# Remodelling a nanobody on an arginine-rich, greasy surface

The target is the GxxExxY protein from an unclassified member of the Gemmatimonadota, and the binder is a nanobody. The chemical problem is a mixed surface. A helix offers nonpolar side chains with arginines between them, a neighbouring strand alternates in much the same way, and a few acidic residues sit close by. A binder must cover the greasy parts while giving the positive charges suitable partners.

Target sequence: MSVPILAIDAERAIALADERAPATRLVHEHVTGRILAAFFAVHRELGHGFADAVYLRAIVLELASRGVQAEQDVPLGVFYKGRKVGTYAADLLVEGKVVLSIRTGPELNEGDRLRLLNCMRCSQAEVGMLLHFGPKPDFRRFLGRVVVEQGASDAGGRGARRDAHD

Starting nanobody: QVQLVESGGGSVQAGGSLRLSCAASGSGFIIDIMGWYRQAPGKQRELVAAIFSDGYTEYADFVKGRFTISRDNAKNTVYLQMNSLKPEDTAVYYCKALASDLLNDGKNYYYWGQGTQVTVSS

Numbering is sequential along each chain, not an antibody scheme. On the target, the helix contributes Leu36, Ala37 and Phe40 along with Arg34 and Arg44, and the strand runs from Asp138 to Leu143. Each mutant was compared with the parent, meaning the best design up to that point. Every structure described here, and every gain, loss or lack of change, is a computed estimate, not a laboratory measurement.

## 1. Position 106, glycine to phenylalanine

This mutant carried phenylalanine in place of Gly106, in CDR3, and the modelled interface deteriorated. In the parent, the backbone of Gly106 hydrogen-bonded with the backbone of the target's Arg141. The model gave no reliable placement for the phenylalanine, so its new contacts can't be read. A likely reason is size: glycine has no side chain, and a bulky ring may not fit where the two backbones meet. The parent was kept.

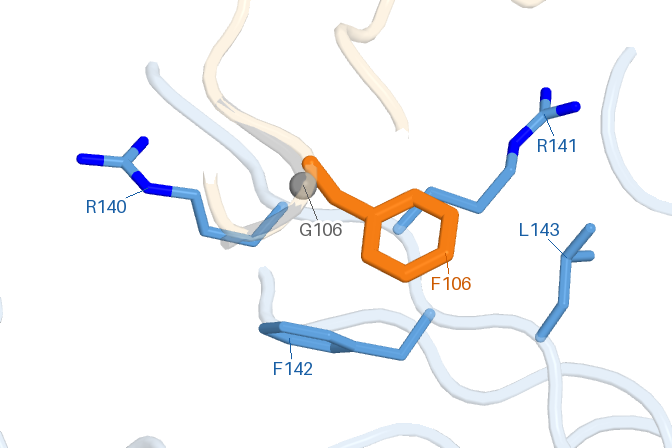
Phenylalanine in place of the binder's Gly106, laid onto the earlier design's pose, with the old side chain in gray, the new one in orange and target residues Arg140, Arg141, Phe142 and Leu143 in blue. In every panel, a dashed line is a polar contact in that particular model; the text goes by what most predictions agree on, which may be fewer bonds.

## 2. Position 54, aspartate to asparagine

The next mutation put asparagine in place of Asp54, in CDR2. It was predicted to bind worse. Asp54 packed against the target's His30, Gly33 and Arg34, and its side chain hydrogen-bonded to the backbone of Arg34. Asparagine is nearly the same size but uncharged, so the loss of a negative charge beside Arg34 probably mattered. Its own contacts could not be modelled with confidence. The parent stayed in place.

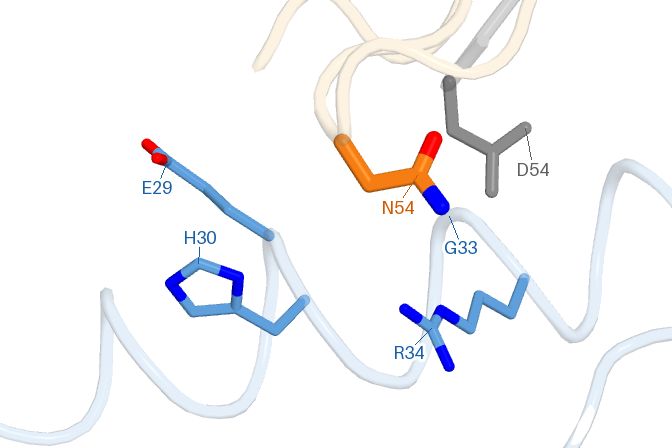
Asparagine in place of the binder's Asp54, with target residues Glu29, His30, Gly33 and Arg34.

## 3. Position 105, aspartate to glycine

Here glycine stood in place of Asp105, in CDR3, and the mutation was predicted to be harmless, leaving the design about level with the parent. That is surprising on paper. Asp105 packed on the target's Arg113 and formed a salt bridge with it, which glycine, having no side chain, cannot do. The pose around the glycine was uncertain, and the contacts don't show what made up for the loss. With no gain, the parent was unchanged.

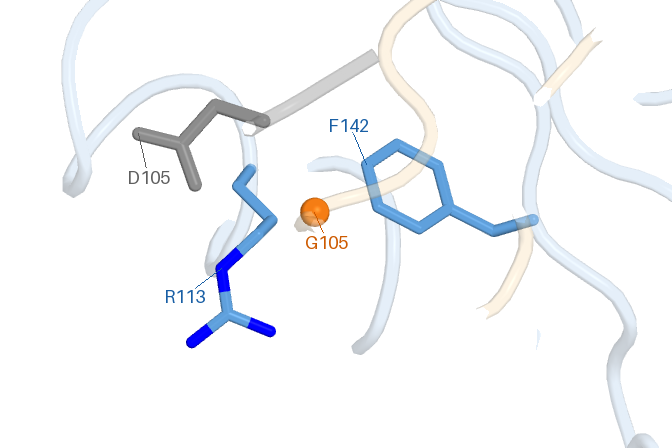
Glycine in place of the binder's Asp105, with target residues Arg113 and Phe142.

## 4. Positions 32 and 110, asparagine and arginine

Two mutations came together: asparagine in place of Asp32, in CDR1, and arginine in place of Tyr110, in CDR3. The pair was predicted to be harmful. Asp32 packed on the target's Leu36 and Phe139 and made a salt bridge with Arg141, whereas Tyr110 had no steady contact with the target. Neither new side chain was placed reliably. Asparagine has no charge to offer Arg141, which may account for some of the loss, but the pair doesn't separate the two effects. The parent was retained.

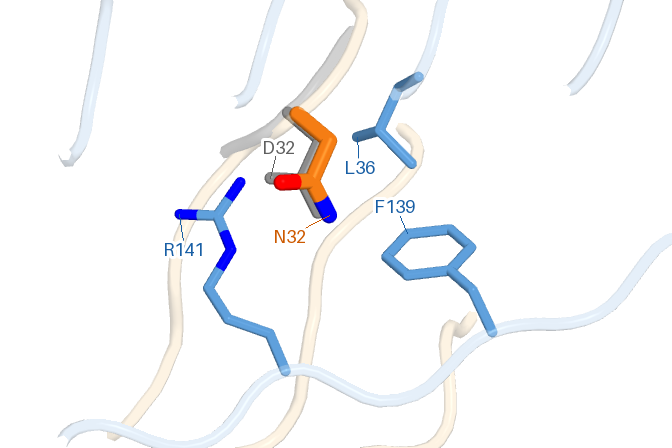
Asparagine in place of the binder's Asp32, laid onto the earlier design's pose, with target residues Leu36, Phe139 and Arg141.

## 5. Positions 103 and 106, phenylalanine and glutamate

This mutant combined phenylalanine in place of Leu103 with glutamate in place of Gly106, both in CDR3. The modelled interface deteriorated. Leu103 had made no steady contact, while Gly106 supplied the backbone pairing with the target's Arg141. Glutamate might have been expected to suit a neighbourhood rich in arginine, yet the result was no better than a loss. As with phenylalanine at 106, the added bulk is a plausible cause, though the mutation at 103 could have contributed. Neither new side chain had a dependable pose, and the parent carried on.

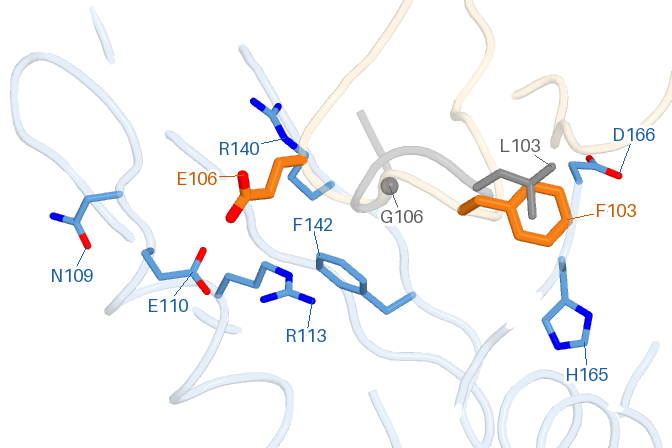
Glutamate in place of the binder's Gly106 and phenylalanine in place of Leu103, laid onto the earlier design's pose, with target residues Asn109, Glu110, Arg113, Arg140, Phe142, His165 and Asp166.

## 6. Positions 103 and 105, phenylalanine and tyrosine

Phenylalanine in place of Leu103 appeared again, this time with tyrosine in place of Asp105. Together they were predicted to make no real difference. The parent's Asp105 still had its packing and salt bridge with the target's Arg113, and tyrosine carries no charge to replace that bridge. As with glycine at 105, the predicted binding held level without it. The new side chains were not placed confidently, so what compensated remains unknown. The parent did not change.

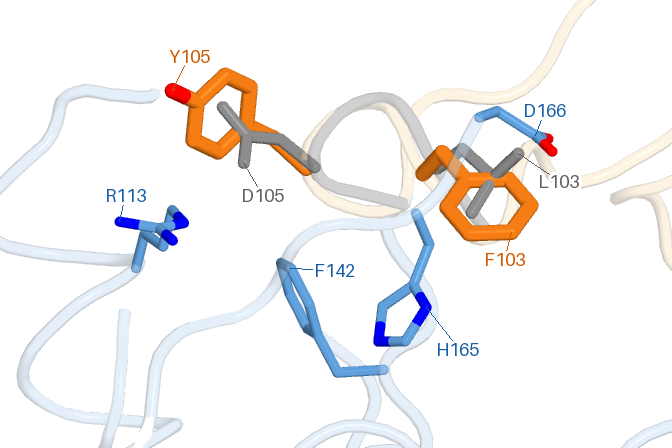
Tyrosine in place of the binder's Asp105 and phenylalanine in place of Leu103, laid onto the earlier design's pose, with target residues Arg113, Phe142, His165 and Asp166.

## 7. Position 30, isoleucine to threonine

Threonine in place of Ile30, in CDR1, was predicted to bind worse. Ile30 packed on the target's Arg141, presumably against the nonpolar part of that long side chain. Threonine is smaller and more polar, so it probably offered a poorer surface for this packing. The model was not sure where the threonine would sit. The parent remained the reference.

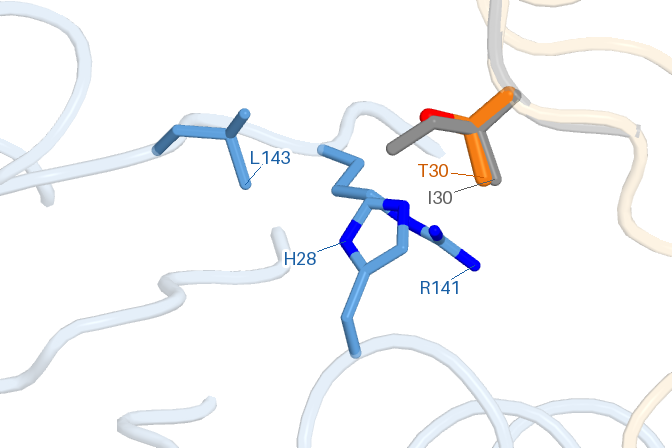
Threonine in place of the binder's Ile30, laid onto the earlier design's pose, with target residues His28, Arg141 and Leu143.

## 8. Position 52, phenylalanine to tyrosine

With tyrosine in place of Phe52, in CDR2, the modelled interface improved, and this mutant became the new parent. Phe52 had packed on the target's Leu36, Ala37 and Phe40. Tyrosine kept the first two contacts but not the one with Phe40, and the whole pose shifted. The aromatic ring was preserved and a hydroxyl added, but no new hydrogen bond appeared at this position. The listed contacts therefore don't explain the gain.

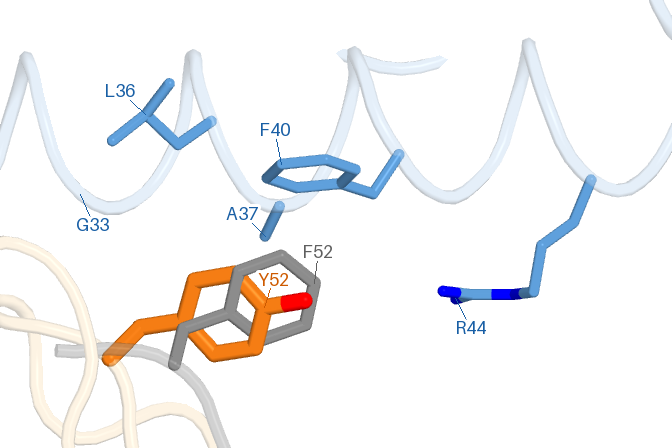
Tyrosine in place of the binder's Phe52, with target residues Gly33, Leu36, Ala37, Phe40 and Arg44.

## 9. Positions 30 and 105, valine and glutamate

This mutant paired valine in place of Ile30 with glutamate in place of Asp105. It was predicted to bind better and became the parent. In the shifted pose of the previous parent, Ile30 packed on the target's Leu26 and Arg141, and Asp105 made salt bridges with Arg113 and Arg140. Afterwards, Val30 packed on Arg141 alone. Glu105 packed on Arg113 but lay near Glu110, a like charge. The pose moved again, and the contacts, if anything, look poorer. They explain neither the gain nor which mutation supplied it.

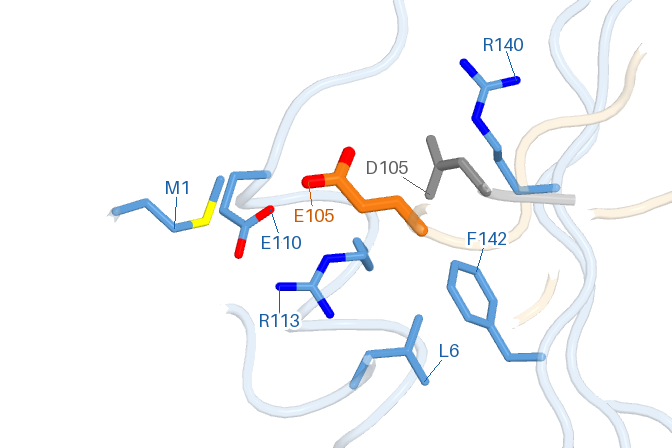
Glutamate in place of the binder's Asp105, with target residues Met1, Leu6, Glu110, Arg113, Arg140 and Phe142.

## 10. Positions 98 and 106, isoleucine and arginine

Isoleucine in place of Leu98 was combined with arginine in place of Gly106, both in CDR3. The pair was predicted to be strongly harmful. Leu98 packed on the target's Phe40 and Phe139, and Gly106 kept its backbone bond with Arg141. Neither replacement had a trustworthy pose. Arginine is the third larger side chain at 106 to accompany a loss, which fits a lack of room there, but isoleucine's share is unknown. The parent was left as it was.

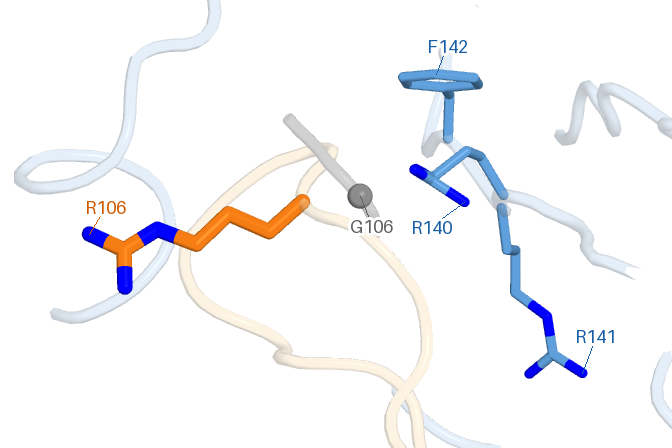
Arginine in place of the binder's Gly106, with target residues Arg140, Arg141 and Phe142.

## 11. Position 105, glutamate back to aspartate

Aspartate in place of Glu105 restored the original residue in the current parent, and the modelled interface deteriorated. Both side chains packed on the target's Arg113 and lay near the like charge of Glu110. Aspartate even gained a salt bridge with Arg113. The contacts thus point the wrong way, and the accompanying shift in pose may hide the cause. Since this mutation was made alone, it does show that the longer acid was preferred in this parent, which was kept.

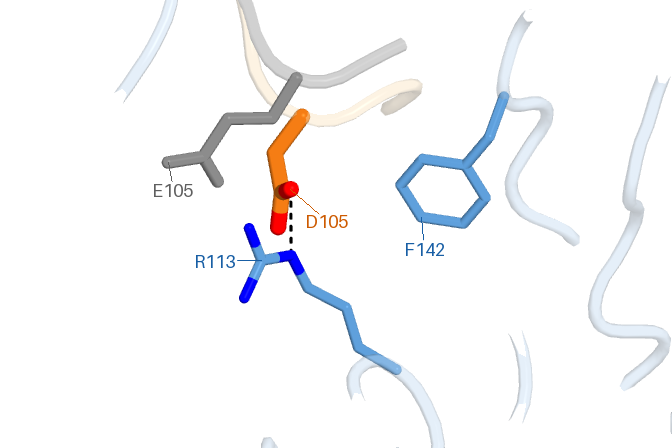
Aspartate in place of the binder's Glu105, with the old binder laid onto the new pose and target residues Arg113 and Phe142.

## 12. Positions 54 and 105, glycine and alanine

Glycine in place of Asp54 came with alanine in place of Glu105, and predicted binding fell by a large margin. Asp54 had packed on the target's His30, Gly33 and Arg34 and formed a salt bridge with Arg34; Gly54 kept only a backbone hydrogen bond to His30. Glu105 had packed on Arg113, while Ala105 made only slight contact with Arg140 and Phe142. As the pose shifted, Val30 lost its packing on Arg141 and Ser53 its hydrogen bond to the backbone of Glu29, though Tyr56 gained packing and a hydrogen bond with Arg66. Losing negative charge near Arg34 is a likely contributor, but the two mutations can't be separated. The parent survived.

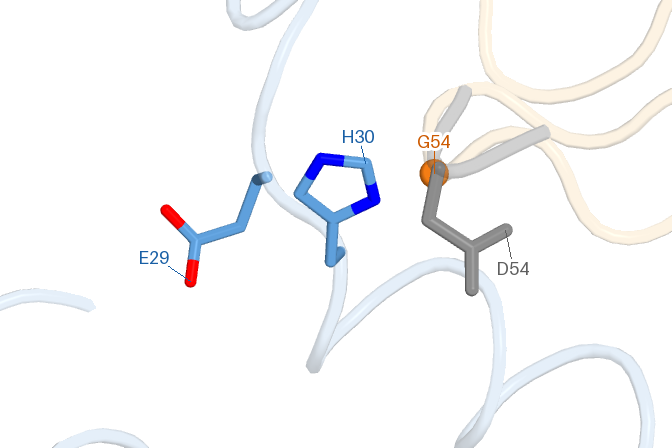
Glycine in place of the binder's Asp54, with the old binder laid onto the new pose and target residues Glu29 and His30.

## 13. Position 52, tyrosine to aspartate

Aspartate in place of Tyr52 was predicted to bind far worse. Tyr52 laid its ring against the target's Leu36 and Ala37. Aspartate is small and charged, with no ring to cover this nonpolar patch, which probably explains the damage. Its pose was not predicted with confidence. The parent kept its tyrosine.

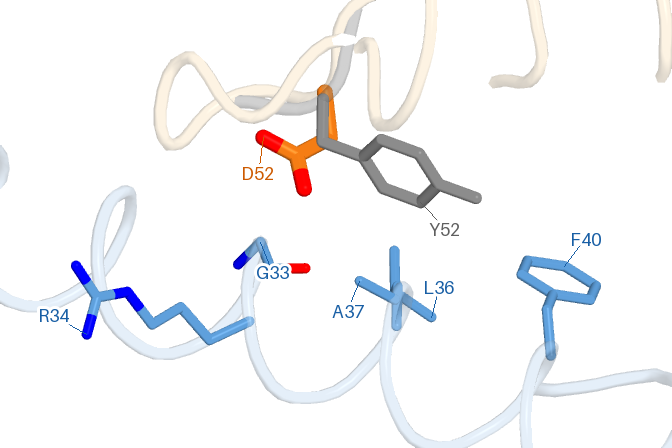
Aspartate in place of the binder's Tyr52, laid onto the earlier design's pose, with target residues Gly33, Arg34, Leu36, Ala37 and Phe40.

## 14. Position 27, serine to alanine

Alanine in place of Ser27, in CDR1, improved the modelled interface by a large margin, and the mutant became the parent. Ser27 had made no steady contact with the target. Ala27 lightly touched Asp18, Ala21 and Pro22 after a shift in pose. A less polar side chain may suit Ala21 and Pro22, but such faint contacts seem too little to account for so large a predicted gain.

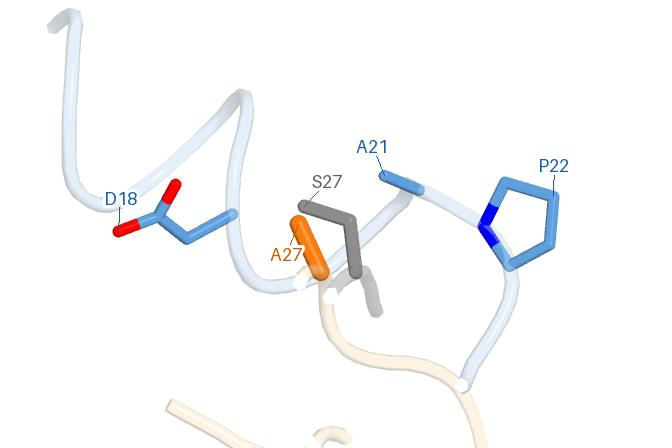
Alanine in place of the binder's Ser27, with the old binder laid onto the new pose and target residues Asp18, Ala21 and Pro22.

## 15. Position 102, leucine to isoleucine

Isoleucine in place of Leu102, in CDR3, was predicted to be neutral. Leu102 packed on the target's Thr24, Arg141 and Leu143; isoleucine kept Thr24 and Leu143 but lost Arg141. The two side chains are equally large and similarly greasy, which probably explains why so little changed. The parent held its place.

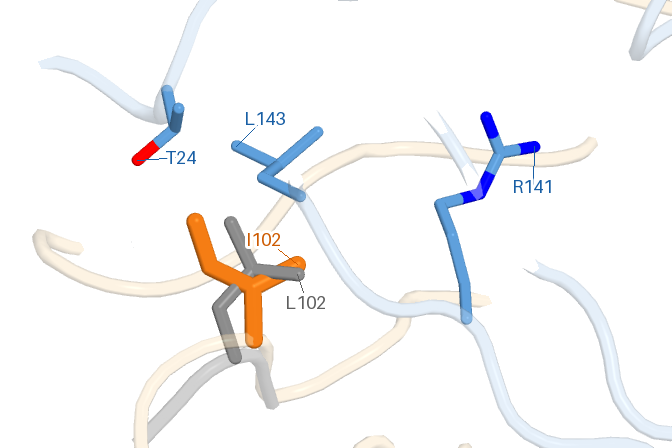
Isoleucine in place of the binder's Leu102, with target residues Thr24, Arg141 and Leu143.

## 16. Positions 98 and 108, two threonines

Threonine in place of Leu98 was joined by threonine in place of Asn108, both in CDR3. The pair was predicted to bind better and became the parent. Leu98 had packed on the target's Phe40 and Phe139, and Thr98 kept only Phe139. Thr108 preserved everything Asn108 had done: a hydrogen bond to Asp138, another to the backbone of Phe139, and packing on Phe139. Elsewhere, Ile33 now packed on Leu36, Tyr52 on Gly33 and Ser53 on Leu26. These added contacts may underlie the gain, but it can't be assigned to either threonine.

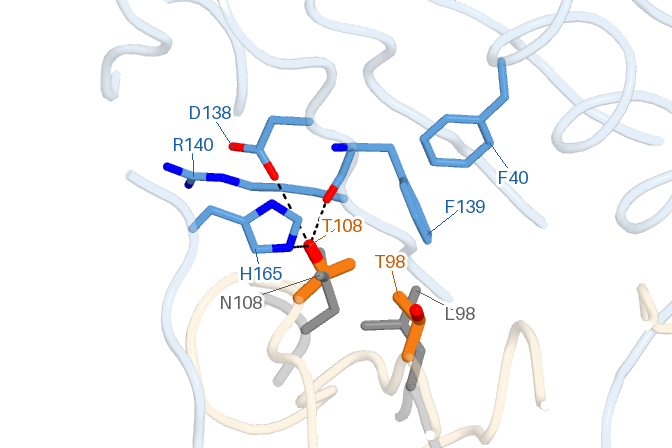
Threonine in place of the binder's Asn108 and of Leu98, with target residues Phe40, Asp138, Phe139, Arg140 and His165.

## 17. Positions 52 and 103, phenylalanine and proline

Phenylalanine in place of Tyr52 came with proline in place of Leu103, and the modelled interface deteriorated badly. Tyr52 now packed on the target's Gly33, Leu36, Ala37 and Phe40, while Leu103 only brushed Ile8. Neither new residue was placed reliably. Proline restricts the backbone and may have disturbed the CDR3 loop, but the loss of the tyrosine hydroxyl can't be ruled out. The parent was untouched.

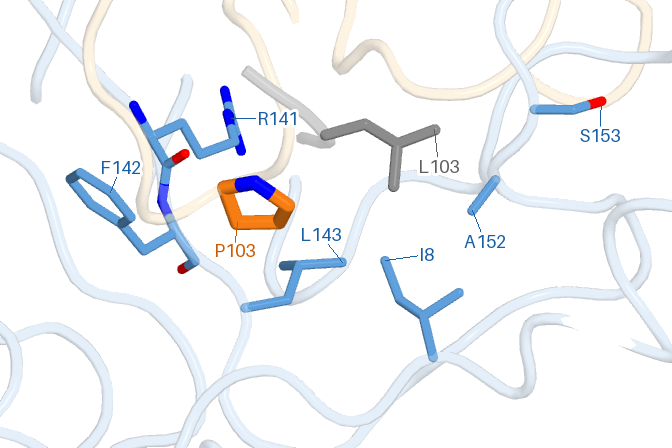
Proline in place of the binder's Leu103, laid onto the earlier design's pose, with target residues Ile8, Arg141, Phe142, Leu143, Ala152 and Ser153.

## 18. Position 110, tyrosine to aspartate

Aspartate in place of Tyr110 left the predicted binding essentially unchanged. Neither side chain made steady contact with the target, so even a change from an aromatic ring to a negative charge had little to act on. The parent stood.

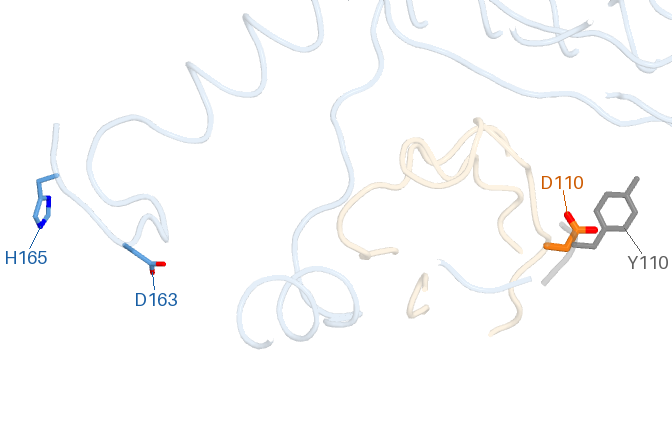
Aspartate in place of the binder's Tyr110, with target residues Asp163 and His165.

## The final design

The best design overall was the mutant with the two threonines. Relative to the start it carries Ala27, Val30, Tyr52, Thr98, Glu105 and Thr108, and it is predicted to bind far better. Its modelled interface is confident, and in it Glu105 forms a salt bridge with the target's Arg140.

Final nanobody: QVQLVESGGGSVQAGGSLRLSCAASGAGFVIDIMGWYRQAPGKQRELVAAIYSDGYTEYADFVKGRFTISRDNAKNTVYLQMNSLKPEDTAVYYCKATASDLLNEGKTYYYWGQGTQVTVSS

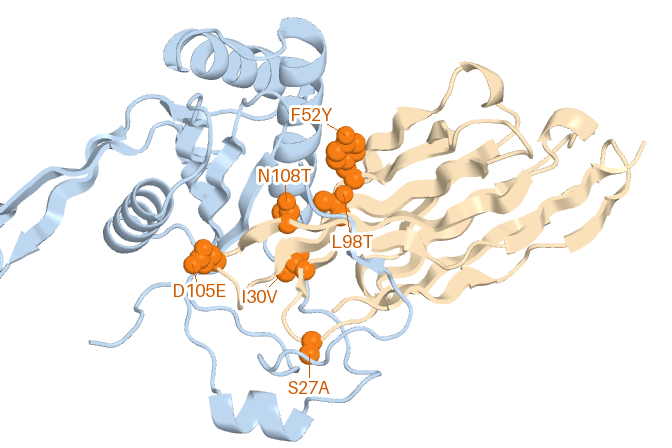
The whole final complex, with the target in pale blue, the binder in pale orange and the side chains that differ from the start as orange spheres.

## What this target wants from a binder

The predictions favor an aromatic residue at binder position 52, over the target's Leu36, Ala37 and Phe40. Tyrosine did better than phenylalanine when tested alone, and aspartate was strongly disfavored.

Acidic side chains belong near the arginines. Asp54 sits by Arg34, and removing its charge was costly alone and in a pair. Asp32 bridges Arg141, though its replacement was tested only alongside another mutation. Position 105 is subtler: glycine was tolerated in the original parent, yet glutamate beat aspartate in a later one.

Position 106 should stay glycine. Phenylalanine alone was harmful, and glutamate and arginine each came with losses in pairs, so bulk beside Arg141 is best avoided.

Around the edges, position 30 favors a nonpolar side chain: threonine hurt, while valine was accepted within an improved pair. Position 102 takes leucine or isoleucine equally well. Alanine at 27 brought a large predicted gain that its contacts only partly explain. Threonine at 98 and 108 worked as a pair, with the hydrogen bonds of 108 to Asp138 and Phe139 intact. Position 110 appears to matter little, and proline at 103 is a risk, though it was never tested alone.